# Shaping a nanobody against a Streptomyces carrier domain-containing protein

A tryptophan, the bulkiest of the amino acids, sits on a helix of this Streptomyces carrier domain-containing protein, flanked by small alanines and several acidic residues. The target sequence used here may represent just one domain of the protein.

Target sequence: MDTPQAAHDRDIAWRIGRQVRSLLAVPDALTDDELAWADLFDHGLTSKEALVLVAWLKDEFGVNVQPRVVWGDPYVAALTELVASGGNGR

Starting nanobody (VHH): QVQLQESGGGLVQPGGSLRLSCAASGDVSSIRGVGWYRQSPGKQRELVATIIYFGLANHVYSVKGRFTISRENAKNAWYLQMNSLKPEDTGVYYCHARLRRRLQSWGQGTQVTVSS

The two are predicted to dock like this:
Amino acid sequence: MDTPQAAHDRDIAWRIGRQVRSLLAVPDALTDDELAWADLFDHGLTSKEALVLVAWLKDEFGVNVQPRVVWGDPYVAALTELVASGGNGR
Amino acid sequence: QVQLQESGGGLVQPGGSLRLSCAASGDVSSIRGVGWYRQSPGKQRELVATIIYFGLANHVYSVKGRFTISRENAKNAWYLQMNSLKPEDTGVYYCHARLRRRLQSWGQGTQVTVSS
Repeated sequence: MDTPQAAHDRDIAWRIGRQVRSLLAVPDALTDDELAWADLFDHGLTSKEALVLVAWLKDEFGVNVQPRVVWGDPYVAALTELVASGGNGR
Repeated sequence: QVQLQESGGGLVQPGGSLRLSCAASGDVSSIRGVGWYRQSPGKQRELVATIIYFGLANHVYSVKGRFTISRENAKNAWYLQMNSLKPEDTGVYYCHARLRRRLQSWGQGTQVTVSS
């Protein structure tokens, strides 16, 4: 099931998901796996939270992501792909 | 710009099994994840299972242990293996792709009928 890359990406997704829970109103009953699929606008993502998330991604993973990218693709899975690629394109 | 085509639906008795297939074409590199949804008569379309590009799968509670979503490695195809089927599983099953930039694509649906 998991290649080393897939396990790495899953860990990234769970770490991002935990930060998302601290920023947004995510129901406790929504599991981390379910959150990875969720549209963050449904959980209250605004421009303010997107800026906070971008800053956190830089601090946590060393990845520079523009807020517009978060707004255009507001999913933990999408952010995971960006972090896993390091912004260098794979 | 992604096209999805479902197949594998049909009529089956309670307790039976079916495997649904979803084949993608077009800009398939933009696919971030695939989900199966179903719609029973008179009800809203509901999520059944999802799988993200790195293989993380999730199933709604009512189908856990009975349904399994999977991805065909090296191909742009996804499956929903449905075991221990019940009459309440009857409905039209749709393949859904979540793409970059909040874009989505839907298949046309395949009918699953579970009837004794």

None of these binders was made or assayed, so all structures and outcomes are predictions. Numbering runs sequentially along each chain, without an antibody scheme, which makes that tryptophan the target's Trp37. Each round tried one substitution on the running best, initially the starting nanobody, which had no reliably modelled binding pose.

## 1. Valine 34 to alanine

Changing valine 34 to alanine in the binder's CDR1 was predicted to be deleterious. Neither version could be placed on the target with confidence, so there were no contacts to explain the result.

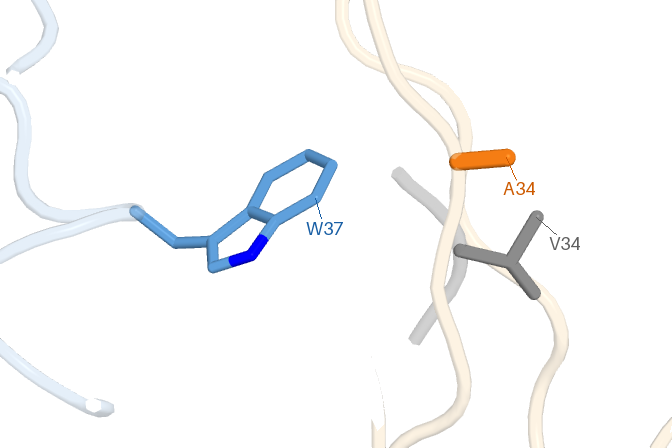
Valine 34 to alanine is shown near target Trp37, with the old side chain in gray, the new one in orange and the target in blue. Each close-up shows one of several predicted models, with close polar atoms joined by dashes; only those that persist from model to model count as bonds in the text.

## 2. Arginine 102 to lysine

In CDR3, arginine 102 to lysine gave a poorer predicted binder. Both side chains are positive, which suggested that something besides charge mattered here, but neither design had a dependable pose to show what.

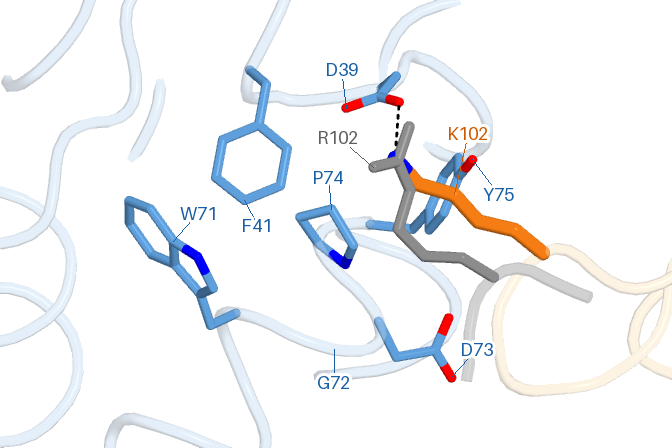
Arginine 102 to lysine is shown with target residues including Asp39, Phe41, Pro74 and Tyr75.

## 3. Leucine 56 to alanine

The CDR2 substitution of leucine 56 to alanine was predicted to be roughly neutral. Trimming this hydrophobic side chain left the binding mode unresolved, and the starting design remained the running best.

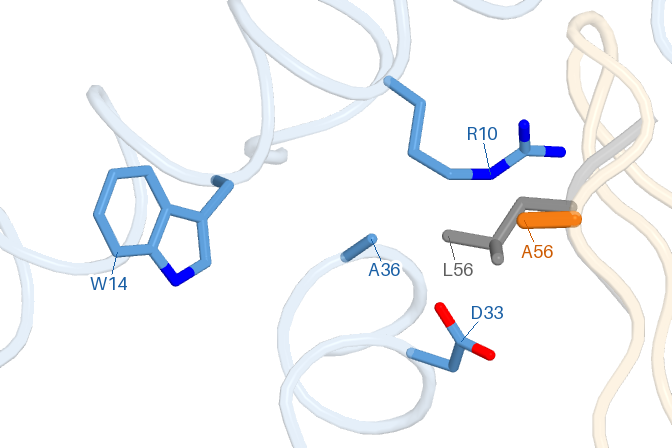
Leucine 56 to alanine is shown with target Arg10, Trp14, Asp33 and Ala36.

## 4. Isoleucine 52 to leucine

Isoleucine 52 to leucine, also in CDR2, was expected to enhance affinity and was carried forward. A credible pose appeared for the first time, with the binder's Leu52 resting against target Ala36, Trp37 and Ala77.

The two side chains are isomers, but isoleucine branches next to the backbone and leucine one carbon farther out. The benefit therefore probably came from shape, with leucine fitting this nonpolar patch more easily.

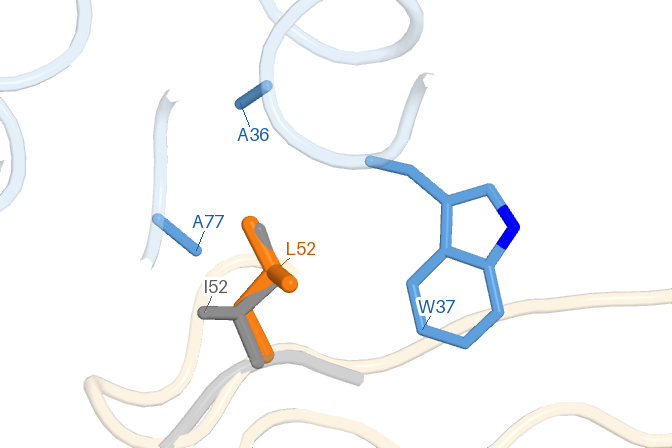
Isoleucine 52 to leucine is shown with target Ala36, Trp37 and Ala77.

## 5. Arginine 32 to lysine

With arginine 32 changed to lysine in CDR1, the design was inferior by the score to the new running best. Arginine had formed salt bridges with target Asp73 and Glu81 and lain against Ala78 and Glu81. Lysine kept only the Glu81 interactions.

The binder's Phe54 gained a contact with target Ala77, but this apparently could not make up for position 32 covering less of the surface.

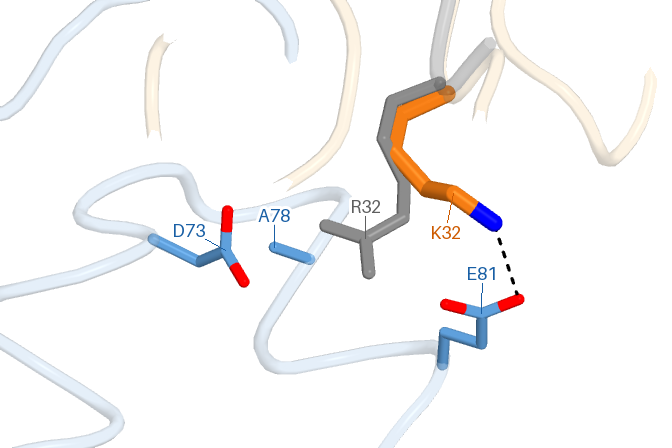
Arginine 32 to lysine is shown with target Asp73, Ala78 and Glu81.

## 6. Arginine 98 to leucine

Switching arginine 98 to leucine in CDR3 was expected to reduce affinity. Both side chains leaned on target Trp37 and Tyr75, but arginine also donated a hydrogen bond to the Trp37 backbone. A leucine side chain has no donor, and the missing bond was the likely cost.

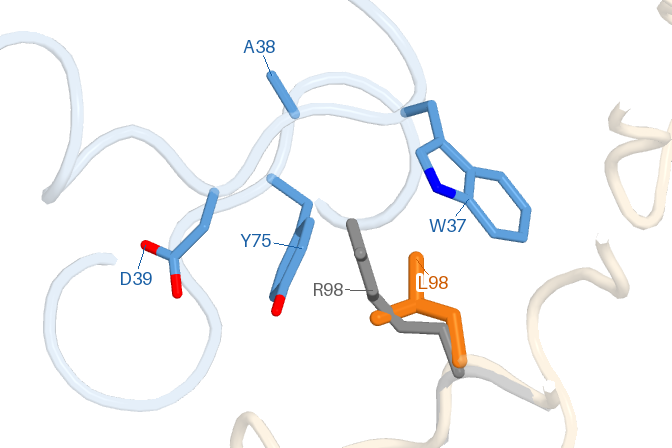
Arginine 98 to leucine is shown with target Trp37, Ala38, Asp39 and Tyr75.

## 7. Threonine 50 to aspartate

Threonine 50 to aspartate in CDR2 produced a far poorer predicted binder. Threonine had sat against target Trp37, whereas the variant had no trustworthy pose. A carboxylate is costly to bury against an aromatic ring, and the acidic residues around the tryptophan may have repelled it too.

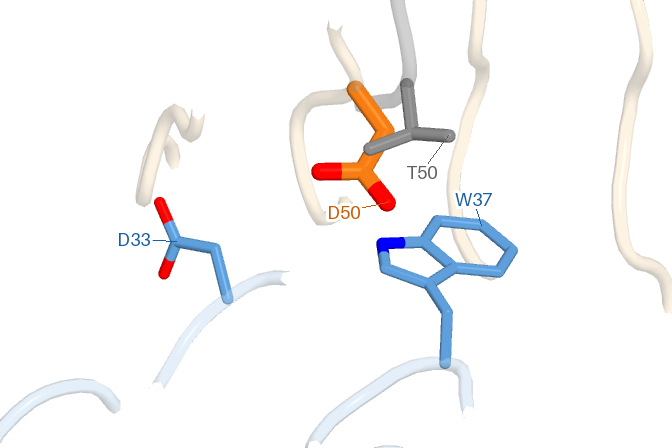
Threonine 50 to aspartate is shown with target Asp33 and Trp37.

## 8. Threonine 50 to proline

At the same position, threonine 50 to proline was predicted to be deleterious. Proline kept the contact with target Trp37 and added one with Asp33, but the pose moved. The binder's Arg102 gained a salt bridge to target Asp42, while its Arg32 lost both the contact with target Ala78 and the salt bridge to Glu81. Binder Tyr53 also lost its hydrogen bond to the target's Glu81 backbone.

Proline restricts the backbone and lacks an amide hydrogen, so it may have disturbed how CDR2 was presented.

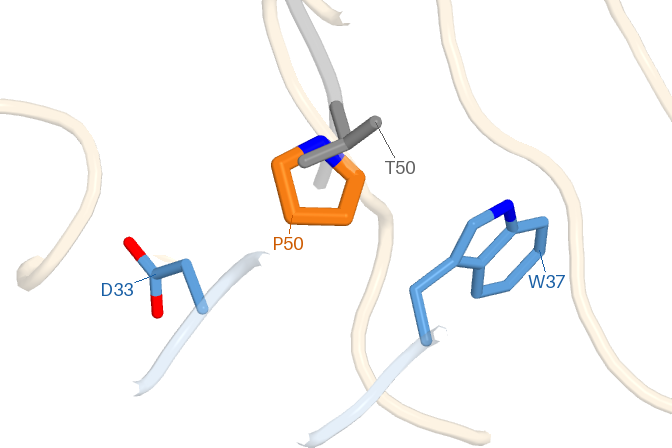
Threonine 50 to proline is shown with target Asp33 and Trp37.

## 9. Glycine 35 to methionine

The variant carrying glycine 35 to methionine in CDR1 was inferior by the score. Glycine had only grazed target Trp37, while methionine pressed against it in an altered pose. Binder Arg32 now reached Trp37 too, binder Leu47 met target Glu34, and binder Arg101 made a main-chain hydrogen bond with target Gly72.

In exchange, Arg32 left target Ala78, and binder Leu52 left target Ala36 and Ala77. The glycine had probably been leaving room for the tryptophan, so filling that space displaced the binder.

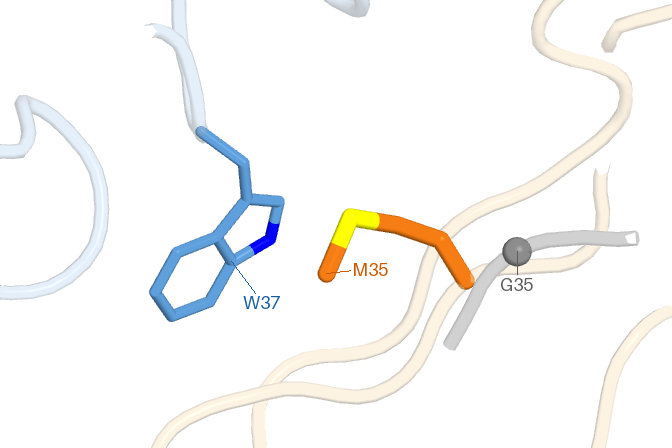
Glycine 35 to methionine is shown with target Trp37.

## 10. Asparagine 58 to tyrosine

Asparagine 58 to tyrosine in CDR2 was expected to reduce affinity sharply. The asparagine had made only marginal contact with target Glu34, yet the variant could no longer be placed reliably. The ring may have been too large, although so faint a contact did not explain so great a loss.

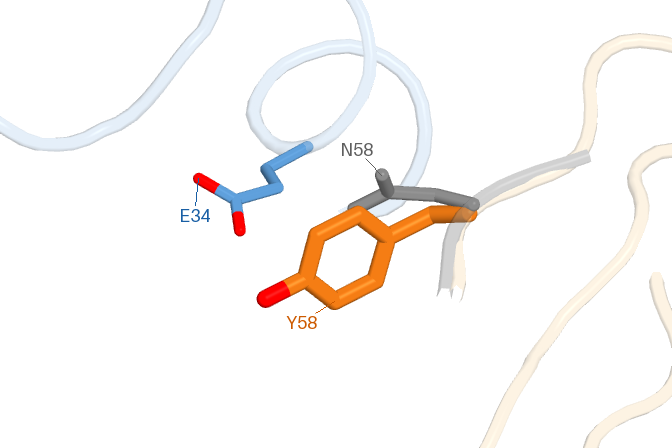
Asparagine 58 to tyrosine is shown near target Glu34, with the variant laid onto the earlier design's pose.

## 11. Arginine 102 to asparagine

Changing arginine 102 to asparagine in CDR3 was predicted to be strongly deleterious. Arginine had paired with the charge of target Asp39 while lying against Phe41, Pro74 and Tyr75. With asparagine, no convincing pose remained.

A short, neutral amide probably could not cover that cluster of rings. Lysine had also fared poorly in round 2, on the starting design, which hinted that arginine's broad, flat end mattered.

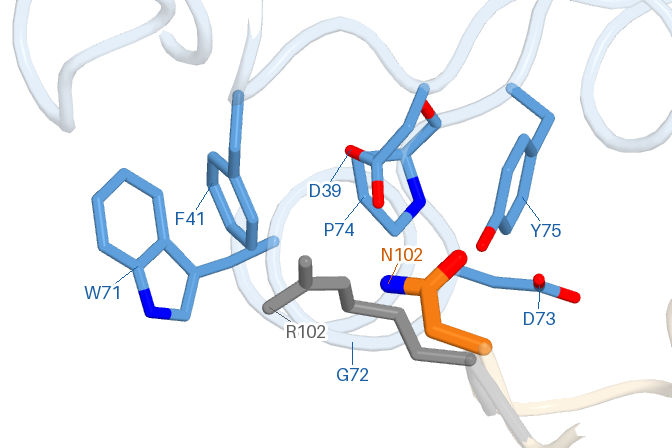
Arginine 102 to asparagine is shown with target residues including Asp39, Phe41, Pro74 and Tyr75, with the variant laid onto the earlier design's pose.

## 12. Glycine 33 to valine

A much poorer predicted binder came from glycine 33 to valine in CDR1. The glycine had just brushed target Trp37, and the variant's placement became uncertain. Valine may have crowded the tryptophan or prevented a backbone conformation that glycine allows, but the contacts could not distinguish these explanations.

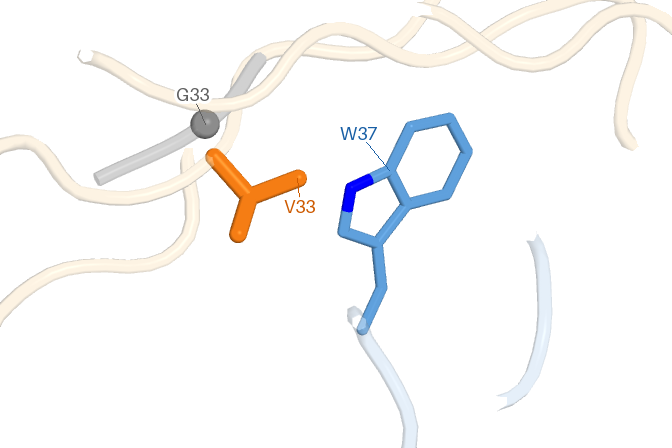
Glycine 33 to valine is shown with target Trp37.

## 13. Phenylalanine 54 to leucine

Phenylalanine 54 to leucine in CDR2 was expected to reduce affinity. The ring had spanned target Asp9, Arg10, Ala13 and Thr80. In a shifted pose, leucine instead touched target Glu81 and hydrogen-bonded to it through its own backbone.

Binder Leu47, Leu52 and Leu56 picked up target Trp37, Glu81 and Asp9, respectively. However, Leu52 lost target Ala36, and binder Arg32 lost target Ala78 and its salt bridge to Glu81. Hydrophobicity alone seemed insufficient to replace the wide aromatic face.

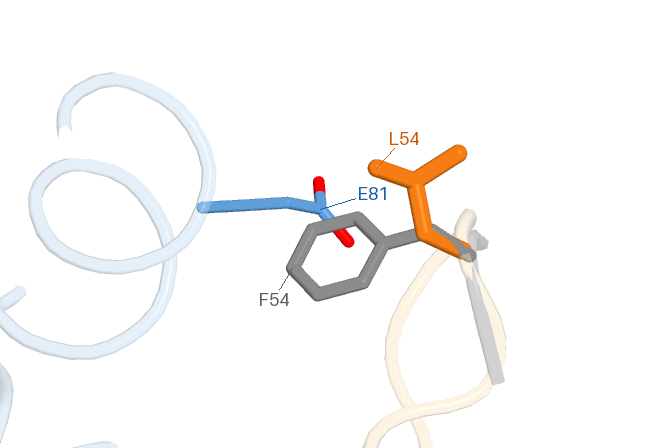
Phenylalanine 54 to leucine is shown near target Glu81, with the old binder laid onto the new pose.

## 14. Asparagine 58 to valine

With asparagine 58 changed to valine in CDR2, the design was far inferior by the score. Asparagine's light touch on target Glu34 again gave way to an unresolved pose. Since valine is compact, bulk alone could not account for both substitutions here. The amide's hydrogen bonding or asparagine's backbone preferences were more plausible common factors.

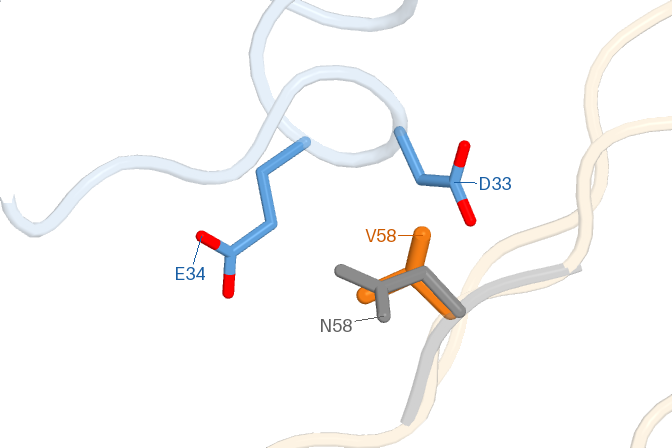
Asparagine 58 to valine is shown near target Asp33 and Glu34, with the variant laid onto the earlier design's pose.

## 15. Arginine 32 to tyrosine

Arginine 32 to tyrosine in CDR1 was predicted to be beneficial, and it joined Leu52 in the running best. Tyrosine gave up the salt bridges to target Asp73 and Glu81 and settled against Tyr75, Ala77 and Ala78. Binder Tyr53 gained contact with target Asp9, and binder Arg102 formed a main-chain hydrogen bond with target Gly72, while binder Leu56 lost target Arg10.

Together with the lysine result in round 5, this suggested that broad coverage of the patch counted for more than positive charge.

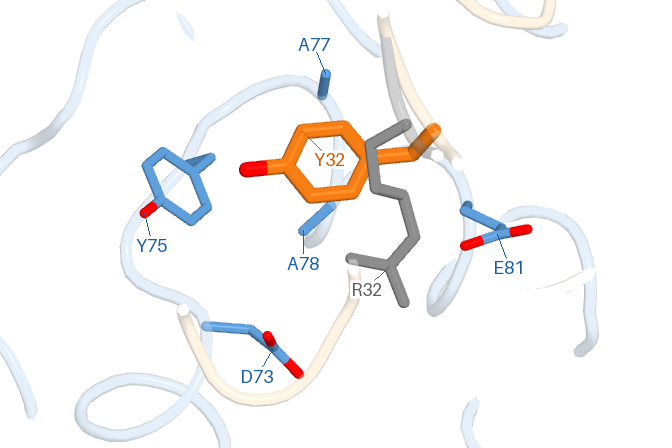
Arginine 32 to tyrosine is shown with target Asp73, Tyr75, Ala77, Ala78 and Glu81.

## 16. Valine 34 to isoleucine

Valine 34 to isoleucine in CDR1 left predicted affinity about the same and was not kept. Both residues merely skimmed target Trp37. Given the earlier loss with alanine, a branched hydrophobic residue here may have served mainly to support the binder's own structure.

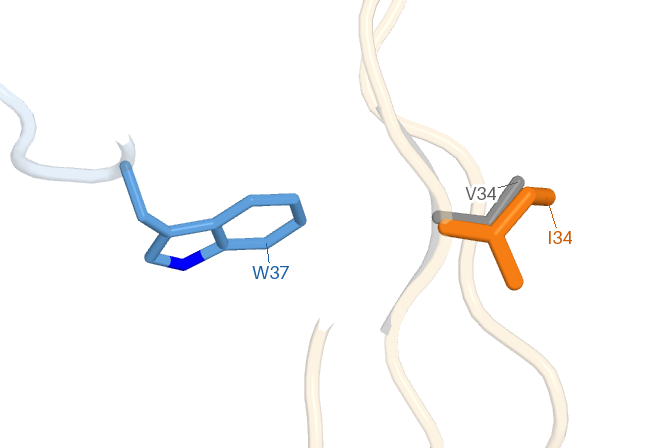
Valine 34 to isoleucine is shown with target Trp37.

## 17. Arginine 102 to histidine

In CDR3, arginine 102 to histidine was expected to enhance affinity greatly, and the variant became the running best. The salt bridge to target Asp39 became a hydrogen bond with close packing. Histidine kept the contacts with target Phe41 and Pro74 and traded packing against Gly72 for Tyr75, while its backbone remained hydrogen-bonded to Gly72 and Asp73.

Binder Tyr32 also gained a hydrogen bond to target Asp73 and contacts with Asp73 and Glu81, although binder Leu52 lost target Ala77. Histidine's compact, flat, polar ring probably suited both the acid and the neighbouring rings, a combination that lysine and asparagine lacked.

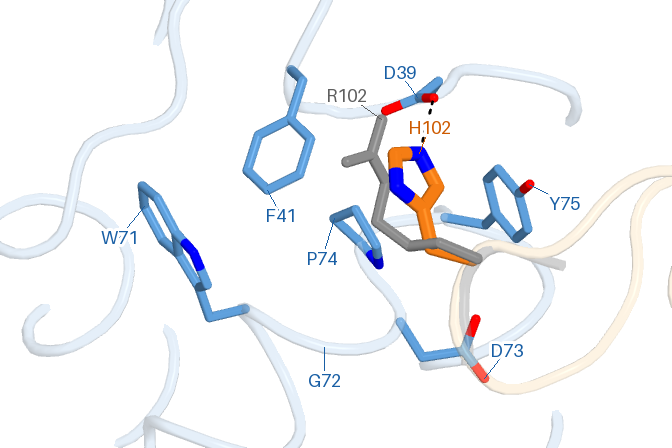
Arginine 102 to histidine is shown with target residues including Asp39, Phe41, Gly72, Asp73, Pro74 and Tyr75.

## The overall best and what the target wants

The best design combined isoleucine 52 to leucine, arginine 32 to tyrosine and arginine 102 to histidine. It was a far better predicted binder than the start and had a confidently modelled interface.

Final sequence: QVQLQESGGGLVQPGGSLRLSCAASGDVSSIYGVGWYRQSPGKQRELVATILYFGLANHVYSVKGRFTISRENAKNAWYLQMNSLKPEDTGVYYCHARLRRHLQSWGQGTQVTVSS

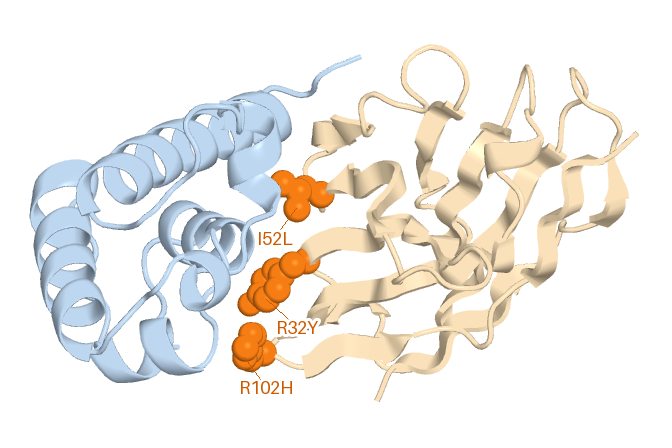
The whole final complex is shown with the target in pale blue, the binder in pale orange and the side chains that differ from the start as orange spheres.

The predictions favored a binder that surrounded target Trp37 without crowding it. On the binder, that meant a small uncharged threonine at 50, leucine at 52, and an arginine at 98 that both packed against the tryptophan and bonded to its backbone. Glycine was preferred at 33 and 35, and either valine or isoleucine served at 34.

Around this centre, they favored rings. Binder Tyr32 covered the target's Asp73, Tyr75, Ala77, Ala78 and Glu81, while binder His102 joined a hydrogen bond to target Asp39 with packing against Phe41, Pro74 and Tyr75. Binder Phe54 lay across the target's first helix and Thr80. Binder Asn58 was also worth keeping, and in the final model it hydrogen-bonded to the backbone of target Asp33. The binder's Tyr53 and Arg100 both engaged target Glu81, though neither was varied.

The predictions argued against aspartate or proline at binder position 50, added bulk at the two glycines, leucine at 54 or 98, tyrosine or valine at 58, lysine at 32 or 102, and asparagine at 102. Although the site is acidic, they favored close-fitting polar rings over positive charge at both 32 and 102.